User: The target is ferredoxin from Chitinivorax.

Target sequence: MPSITFSSSTMPNEVTLEYVPDGSTTVLDLARLESLPIYWHCGLGTCGTCAARVTVLSGVERGMGNKERNVLIRFDKPAEVRPGDANWRLLCGYLLTGETLRVEW

Starting minibinder sequence: NPNHMSEEELWNFITYALIAAKKLSRKEAEILLRITKMVFAEAKRRLAESEKAGDEERARNLRDIVEELALAIEFIKEKIAEREAEEN

Here is the predicted structure of the unmutated complex.
Amino acid sequence: MPSITFSSSTMPNEVTLEYVPDGSTTVLDLARLESLPIYWHCGLGTCGTCAARVTVLSGVERGMGNKERNVLIRFDKPAEVRPGDANWRLLCGYLLTGETLRVEW
Amino acid sequence: NPNHMSEEELWNFITYALIAAKKLSRKEAEILLRITKMVFAEAKRRLAESEKAGDEERARNLRDIVEELALAIEFIKEKIAEREAEEN
Repeated sequence: MPSITFSSSTMPNEVTLEYVPDGSTTVLDLARLESLPIYWHCGLGTCGTCAARVTVLSGVERGMGNKERNVLIRFDKPAEVRPGDANWRLLCGYLLTGETLRVEW
Repeated sequence: NPNHMSEEELWNFITYALIAAKKLSRKEAEILLRITKMVFAEAKRRLAESEKAGDEERARNLRDIVEELALAIEFIKEKIAEREAEEN
């Protein structure tokens, strides 16, 4: 079962959620459904508020498209994907496709 | 010359414009703003052509480019305003 472990200084403990990969639900969608204290504003991948550090623990390290890269640059985040590292990603555009993830904000 | 830029060159321009805007003086950023508005106008023209031609794949990419150029314009304006505030 793929899972996401959410960690933040705004939470007393990490939260691990199993999920069903459907290719249309985002990490942000899952966090909001579980009422986690995740930062977000537009939900459209344009404002950078949903940026968080994502580590792929198991599965495919996803590349970064031009739009995501430029948003991260505007918000002074690194916009480079280094496999296995905690990379800055926009959670509102991060589709759940079966990877096991760690998300930190 | 924006009418000769490929779609990949348009994406690269956006990235360079965002990086440059963080570093430029107010006057340099004002020049960058004018150039970016010219690129934006050309991208909109190409989008209209692609929509008219029914080239949906190209239209989708150009729609994204136009949207990101609009955001880059607002970002450059913000940087100009920051420079002006630093003068006070």

All structures and binding effects discussed here are computed predictions, not experimental measurements.

With the starting binder as the parent, does I14A+L71F+F75L confer improved recognition of the target?

Model: No, predicted recognition worsens greatly. In the parent, L71 and F75 on helix 3 lie against target R74, L71 also meets target T46, and I14 on helix 1 grazes target N70. All three positions stay hydrophobic, so size and shape may matter, but the design has no reliable placement on the target to show how.

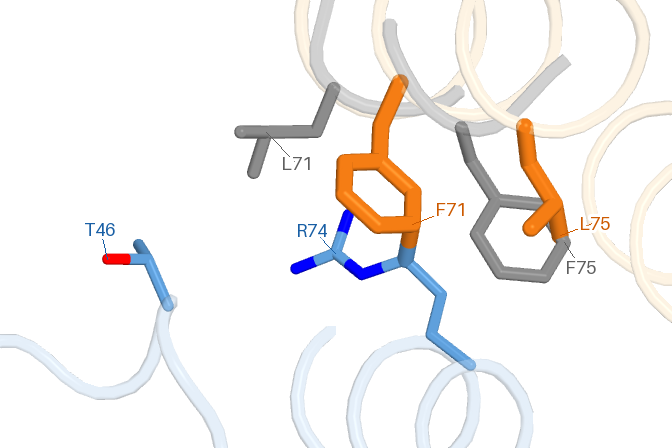
L71F+F75L near target T46 and R74, with old side chains gray, new ones orange and target residues blue. Only one of the repeated predictions is pictured each time, with dashes for its possible hydrogen bonds; the text counts only contacts that most of the models share.

User: Tell me what E67K+F75Y does to affinity for the target.

Model: It lowers predicted affinity. Binder E67 forms a salt bridge with target K67, so a lysine there could turn attraction into repulsion. Tyrosine also adds a hydroxyl to the ring beside target R74. The bound arrangement is uncertain, and either substitution could contribute.

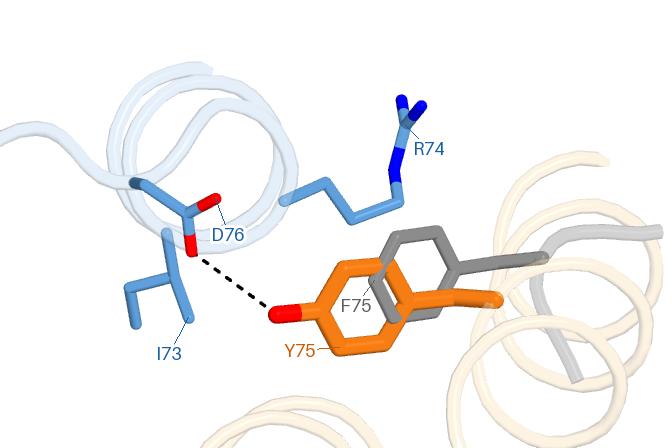
F75Y beside target I73, R74 and D76.

User: Does W11L+T15P+L71E improve complementarity at the interface?

Model: No, modelled binding worsens. The parent's W11 rests on target N66 and K67, and its T15 hydrogen-bonds to target N70. No dependable complex emerges, but leucine offers less surface, proline lacks the hydroxyl and may distort helix 1, and glutamate puts charge in place of a nonpolar contact.

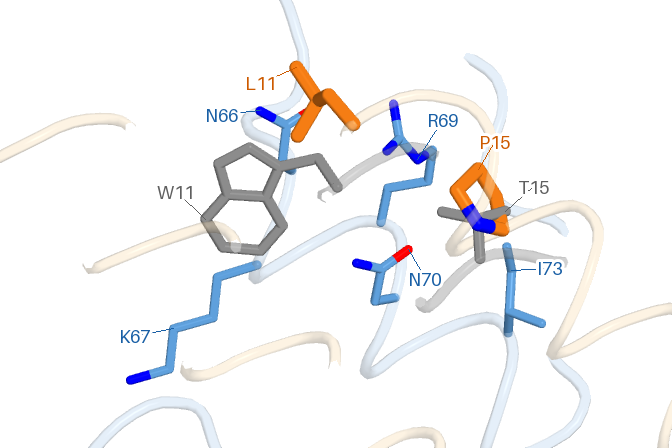
W11L+T15P with target N66, K67, R69, N70 and I73.

User: Describe how the L18Y+E67Q+E68H design binds compared with the parent.

Model: It is predicted to bind far more weakly. Binder L18 normally fits against target N70 and R74, while binder E67 and E68 engage target K67. Crowding by tyrosine and loss of negative charge are both plausible causes, though the new contacts cannot be assigned.

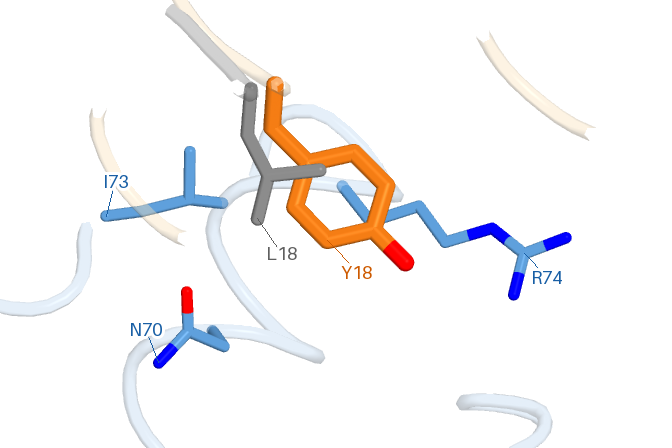
L18Y among target N70, I73 and R74.

User: Is W11T+L18H+E68Y deleterious to binding?

Model: Yes, strongly deleterious in the prediction. It replaces side chains that cover target N66, K67, N70 and R74, and no convincing binding mode remains. Swapping two hydrophobic helix 1 residues for polar ones may remove important packing.

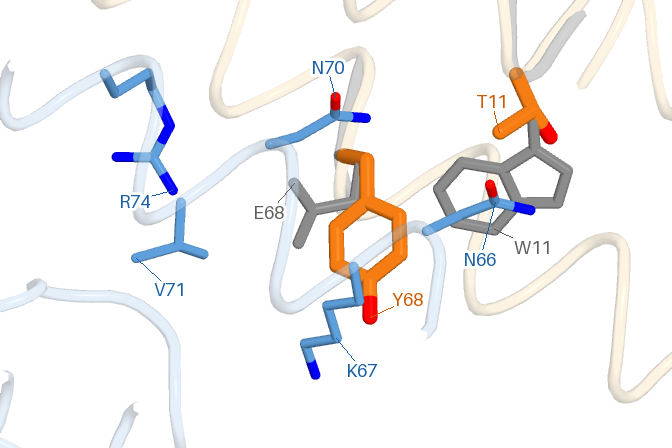
E68Y+W11T laid onto the parent's pose, with target N66, K67, N70, V71 and R74.

User: Does T15V+K22L+L71M confer improved recognition?

Model: No, computed recognition worsens. Binder K22 leans on target I73, hydrogen-bonds to its backbone and pairs with target D76. Leucine can make neither polar interaction, and valine lacks threonine's hydroxyl for target N70. These are likely costs, but the design's placement is unresolved, as is methionine's part.

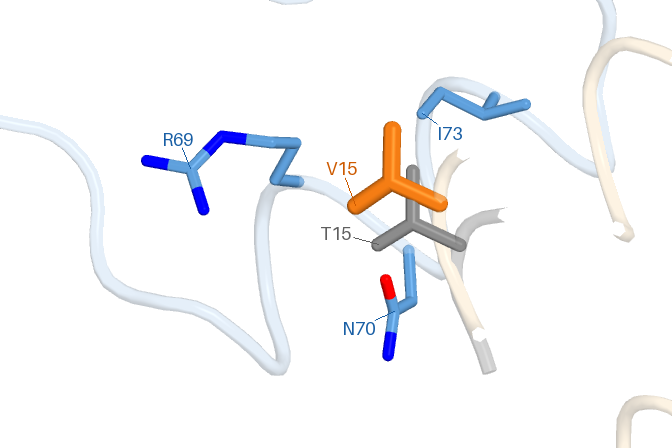
T15V near target R69, N70 and I73.

User: What does I19L+M38R+A41E do to affinity?

Model: It raises predicted affinity, and this design becomes the parent. Binder I19 only brushes target I73, whereas L19 settles against it, and binder L18 now reaches it too. Positions 38 and 41 on binder helix 2 make no lasting target contact before or after. Better hydrophobic cover of I73 is a reasonable explanation, although the helix 2 substitutions could help indirectly.

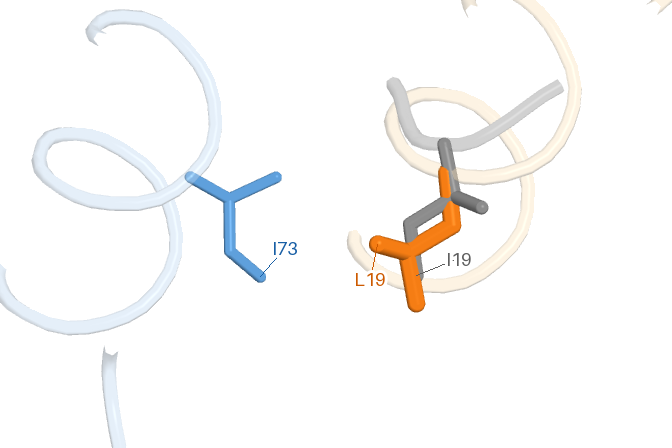
I19L beside target I73.

User: Does K52R+L71M improve complementarity at the interface?

Model: No, predicted binding is about the same, so the parent stays. Binder position 52 has no steady target contact either way, and M71 lies on target R74 as leucine does. Binder E8 gains a hydrogen bond to target N66, and binder D64 a salt bridge to target K67, without evident net benefit.

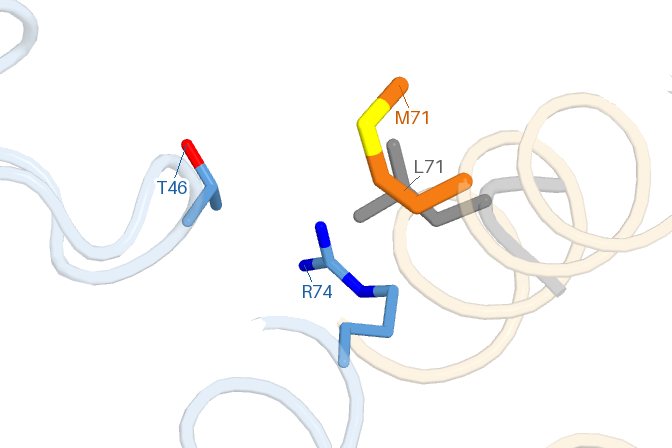
L71M with target T46 and R74.

User: Describe how L18P+K22G+E68K binds relative to the parent.

Model: It is expected to bind much more weakly. Proline and glycine both disfavor helices, and they replace side chains contacting target N70, I73, R74 and D76. E68K also brings positive charge toward target K67. Any of these could explain why no trustworthy complex appears.

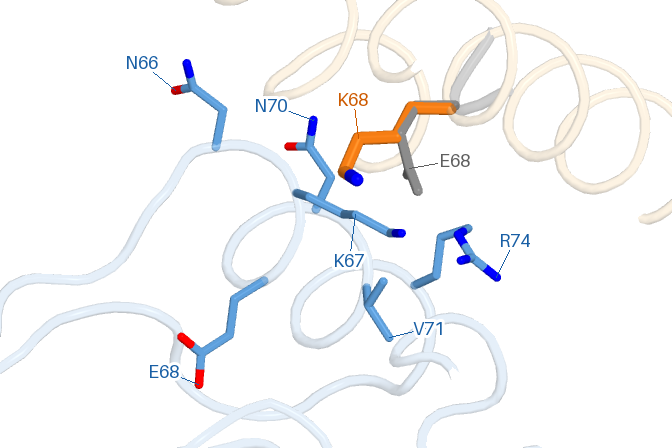
E68K overlaid on the parent's pose, with target residues including K67, N70 and V71.

User: Is I14W+L19M+E67Q deleterious to binding?

Model: Yes, the predicted loss is large. The parent's I14 sits against target N70, its L19 against target I73, and its E67 pairs with target K67. The new geometry is uncertain, but tryptophan may be too bulky here, and glutamine cannot keep the salt bridge.

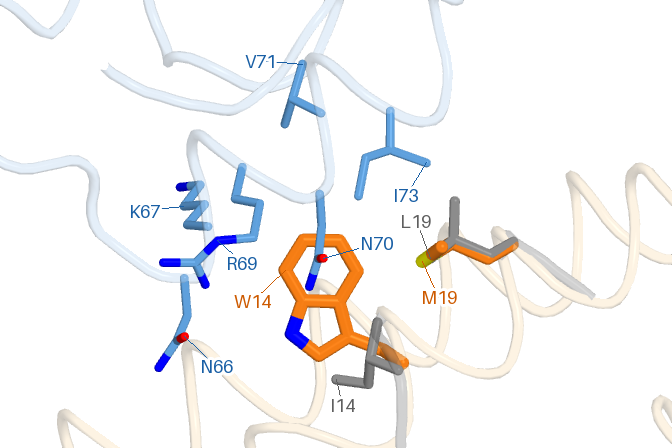
I14W+L19M laid onto the parent's pose, with target residues including N70 and I73.

User: Does K22P+D64E+F75Q confer improved recognition?

Model: No, modelled recognition worsens. Binder P22 gives up the contacts with target I73 and D76, and binder I14, T15 and L18 all lose target N70, suggesting that proline disturbs helix 1. Binder Q75 still meets target R74. New contacts, including a salt bridge from binder E64 to target K67 and hydrogen bonds to target N66 and N70, apparently cannot compensate.

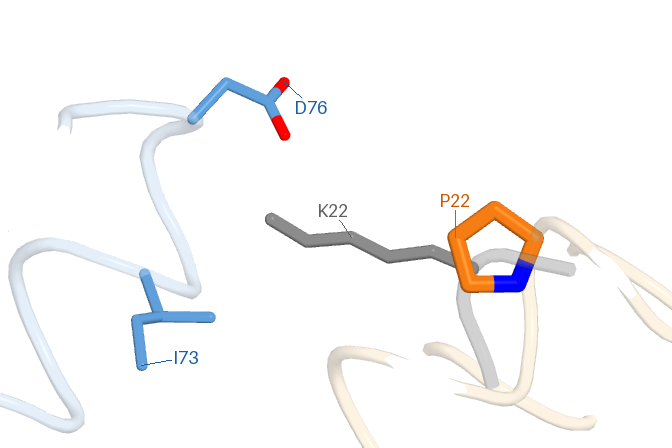
K22P near target I73 and D76.

User: Tell me what W11Q+E68D does to affinity.

Model: It lowers computed affinity. Binder Q11 keeps target N66 but loses K67, and the shorter D68 only skims target K67 and N70. Binder I14 also slips off target N70, and binder L18 off target I73. The smaller side chains seem to leave a looser interface.

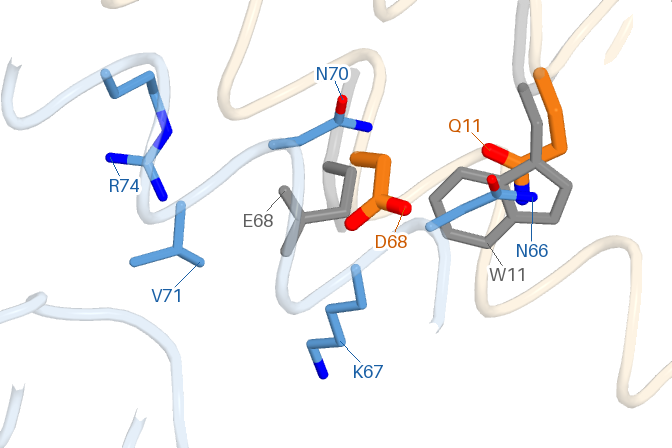
W11Q+E68D with target N66, K67, N70, V71 and R74.

User: Does L19M+K22R+E67R improve complementarity?

Model: No, predicted binding worsens sharply. E67R replaces the acidic partner of target K67 with a like charge, while the other substitutions reshape the side chains meeting target I73 and D76. Repulsion would fit the earlier design containing E67K, but neither design isolates it or gives a reliable complex.

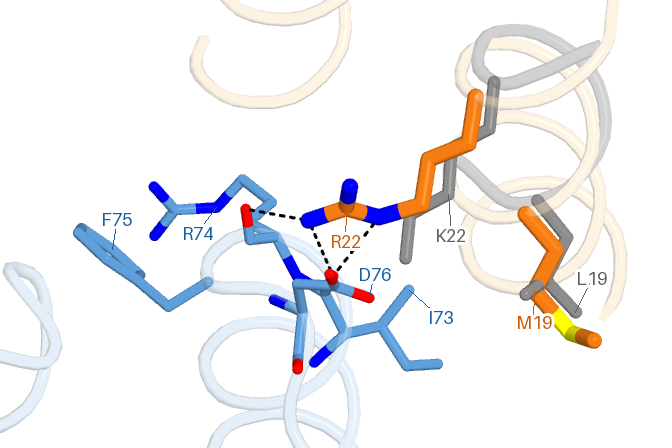
K22R+L19M beside target I73, R74, F75 and D76.

User: How does E68Y+L71D bind compared with the parent?

Model: It is predicted to bind more weakly. Binder Y68 extends beyond target K67 to N70 and V71, and binder D71 and D64 gain salt bridges to target R74 and K67, respectively. However, binder W11 loses target K67, and binder I14 loses target N70. That lost packing, or the cost of stripping water from aspartate, may outweigh the gains.

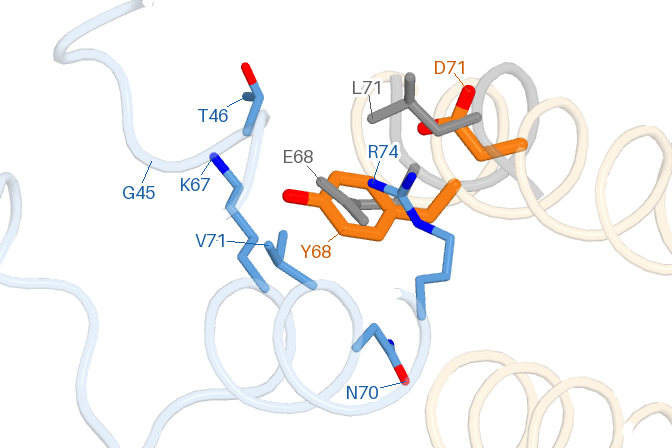
E68Y+L71D with target residues including K67, N70, V71 and R74.

User: Is L18F+L71I deleterious to binding?

Model: Yes, it is predicted to be deleterious. Binder F18 keeps target N70 and R74 but loses I73, while binder I71 trades target R74 for T46. Binder I14, K22 and E68 also lose packing. A rigid ring and a beta-branched side chain may together fit less well than the leucines.

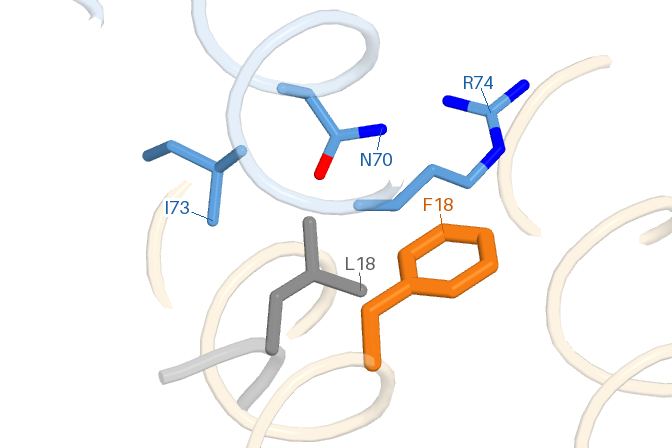
L18F among target N70, I73 and R74.

User: Does E8K+I14P+L18R confer improved recognition?

Model: No, computed recognition is far worse. Binder E8 hardly reaches target N66, but binder I14 and L18 both press on target N70, with L18 also against target I73 and R74. Proline could break helix 1 and arginine could repel R74, though there is no credible bound structure to check.

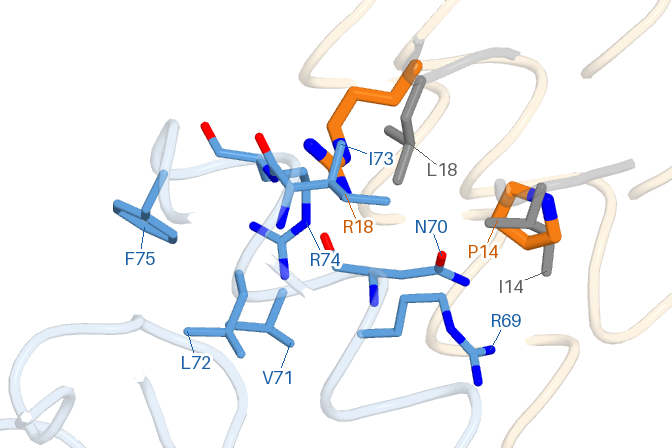
L18R+I14P overlaid on the parent's pose, with target residues R69 through F75.

User: Tell me what K22L+D64S+L71E does to affinity.

Model: It lowers expected affinity. Binder L22 loses lysine's hold on target I73 and D76, and binder S64 loses a marginal contact with target K67. Binder E71 stays against target R74 and adds a salt bridge, but as in the L71D design, that pairing accompanies an overall loss.

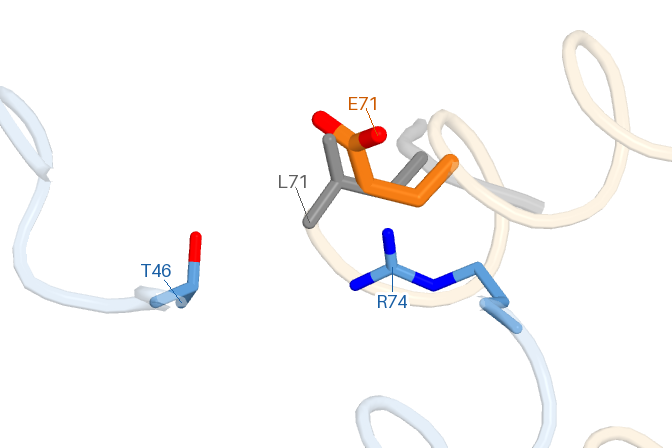
L71E with target T46 and R74.

User: Does I14V+E67I improve complementarity?

Model: No, modelled binding worsens. The smaller binder V14 scarcely reaches target N70, binder I67 forfeits the salt bridge to target K67, and binder L18 loses target I73. Reduced packing and lost charge pairing may both contribute.

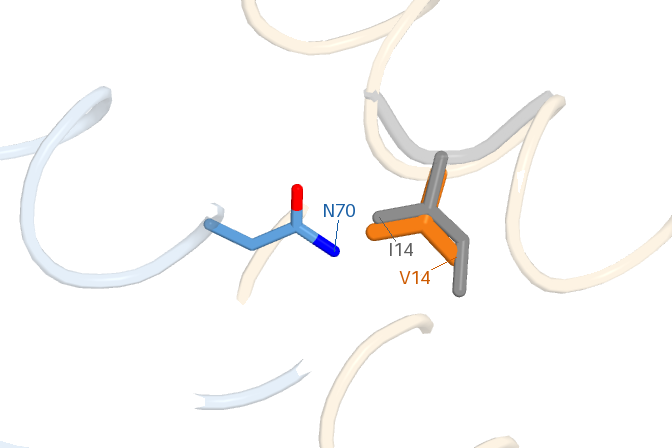
I14V beside target N70.

User: Describe how E68V+L71M binds compared with the parent.

Model: It is predicted to bind far more tightly and becomes the parent. Binder V68 stays against target K67, and binder M71 reaches target V71 as well as R74. Binder D64 gains packing and a salt bridge with target K67, and binder T15 adds a backbone hydrogen bond with target N70, although binder L18 and K22 no longer lie against target I73.

L71M with K52R is roughly neutral, which points to E68V, alone or in cooperation with methionine. Valine may suit the nonpolar stem of target K67 while neighboring acids pair with its charged tip.

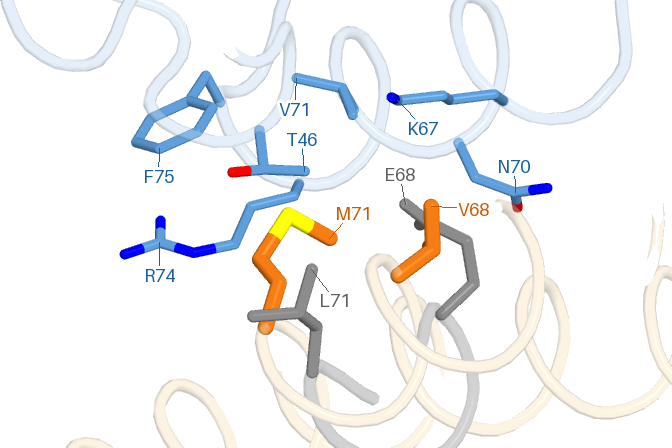
L71M+E68V with target T46, K67, N70, V71, R74 and F75.

User: Which design is best overall, and what does this target want from a binder?

Model: The best carries I19L+M38R+A41E+E68V+L71M. It has a confidently modelled interface and is predicted to bind far better than the start.

Final sequence: NPNHMSEEELWNFITYALLAAKKLSRKEAEILLRITKRVFEEAKRRLAESEKAGDEERARNLRDIVEVLAMAIEFIKEKIAEREAEEN

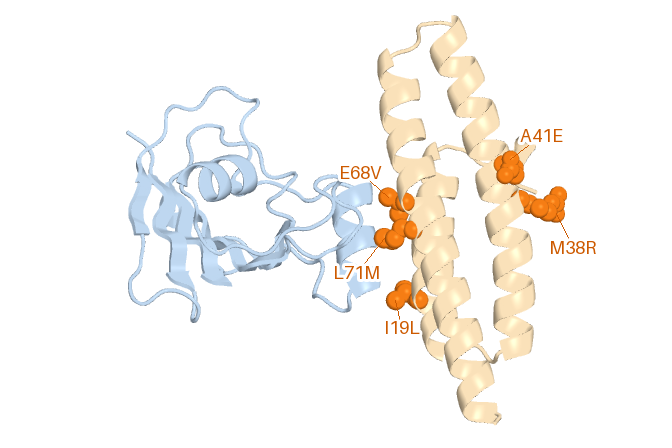
The whole final complex, with the target pale blue, the binder pale orange and side chains that differ from the start as orange spheres.

The predictions favor binder helices 1 and 3 lying along the target helix that carries K67, N70, I73 and R74. On helix 1, they favor a large aromatic W11 over target N66 and K67, aliphatic I14 and L18 around target N70, and the T15 hydroxyl to bond with it. Binder L19 covers target I73, and K22 links that residue's backbone with target D76.

On helix 3, they favor acidic D64 and E67 with a small nonpolar V68 around target K67. A flexible, hydrophobic M71 spans target V71 and R74, while binder F75 rests on that arginine and binder E78 pairs with its charge.

They disfavor proline in helix 1, rings or charge at binder position 18, positive charge facing target K67, acids at binder position 71, and losing binder W11, K22 or E67. Because every design changes several residues together, these preferences are inferences from recurring patterns.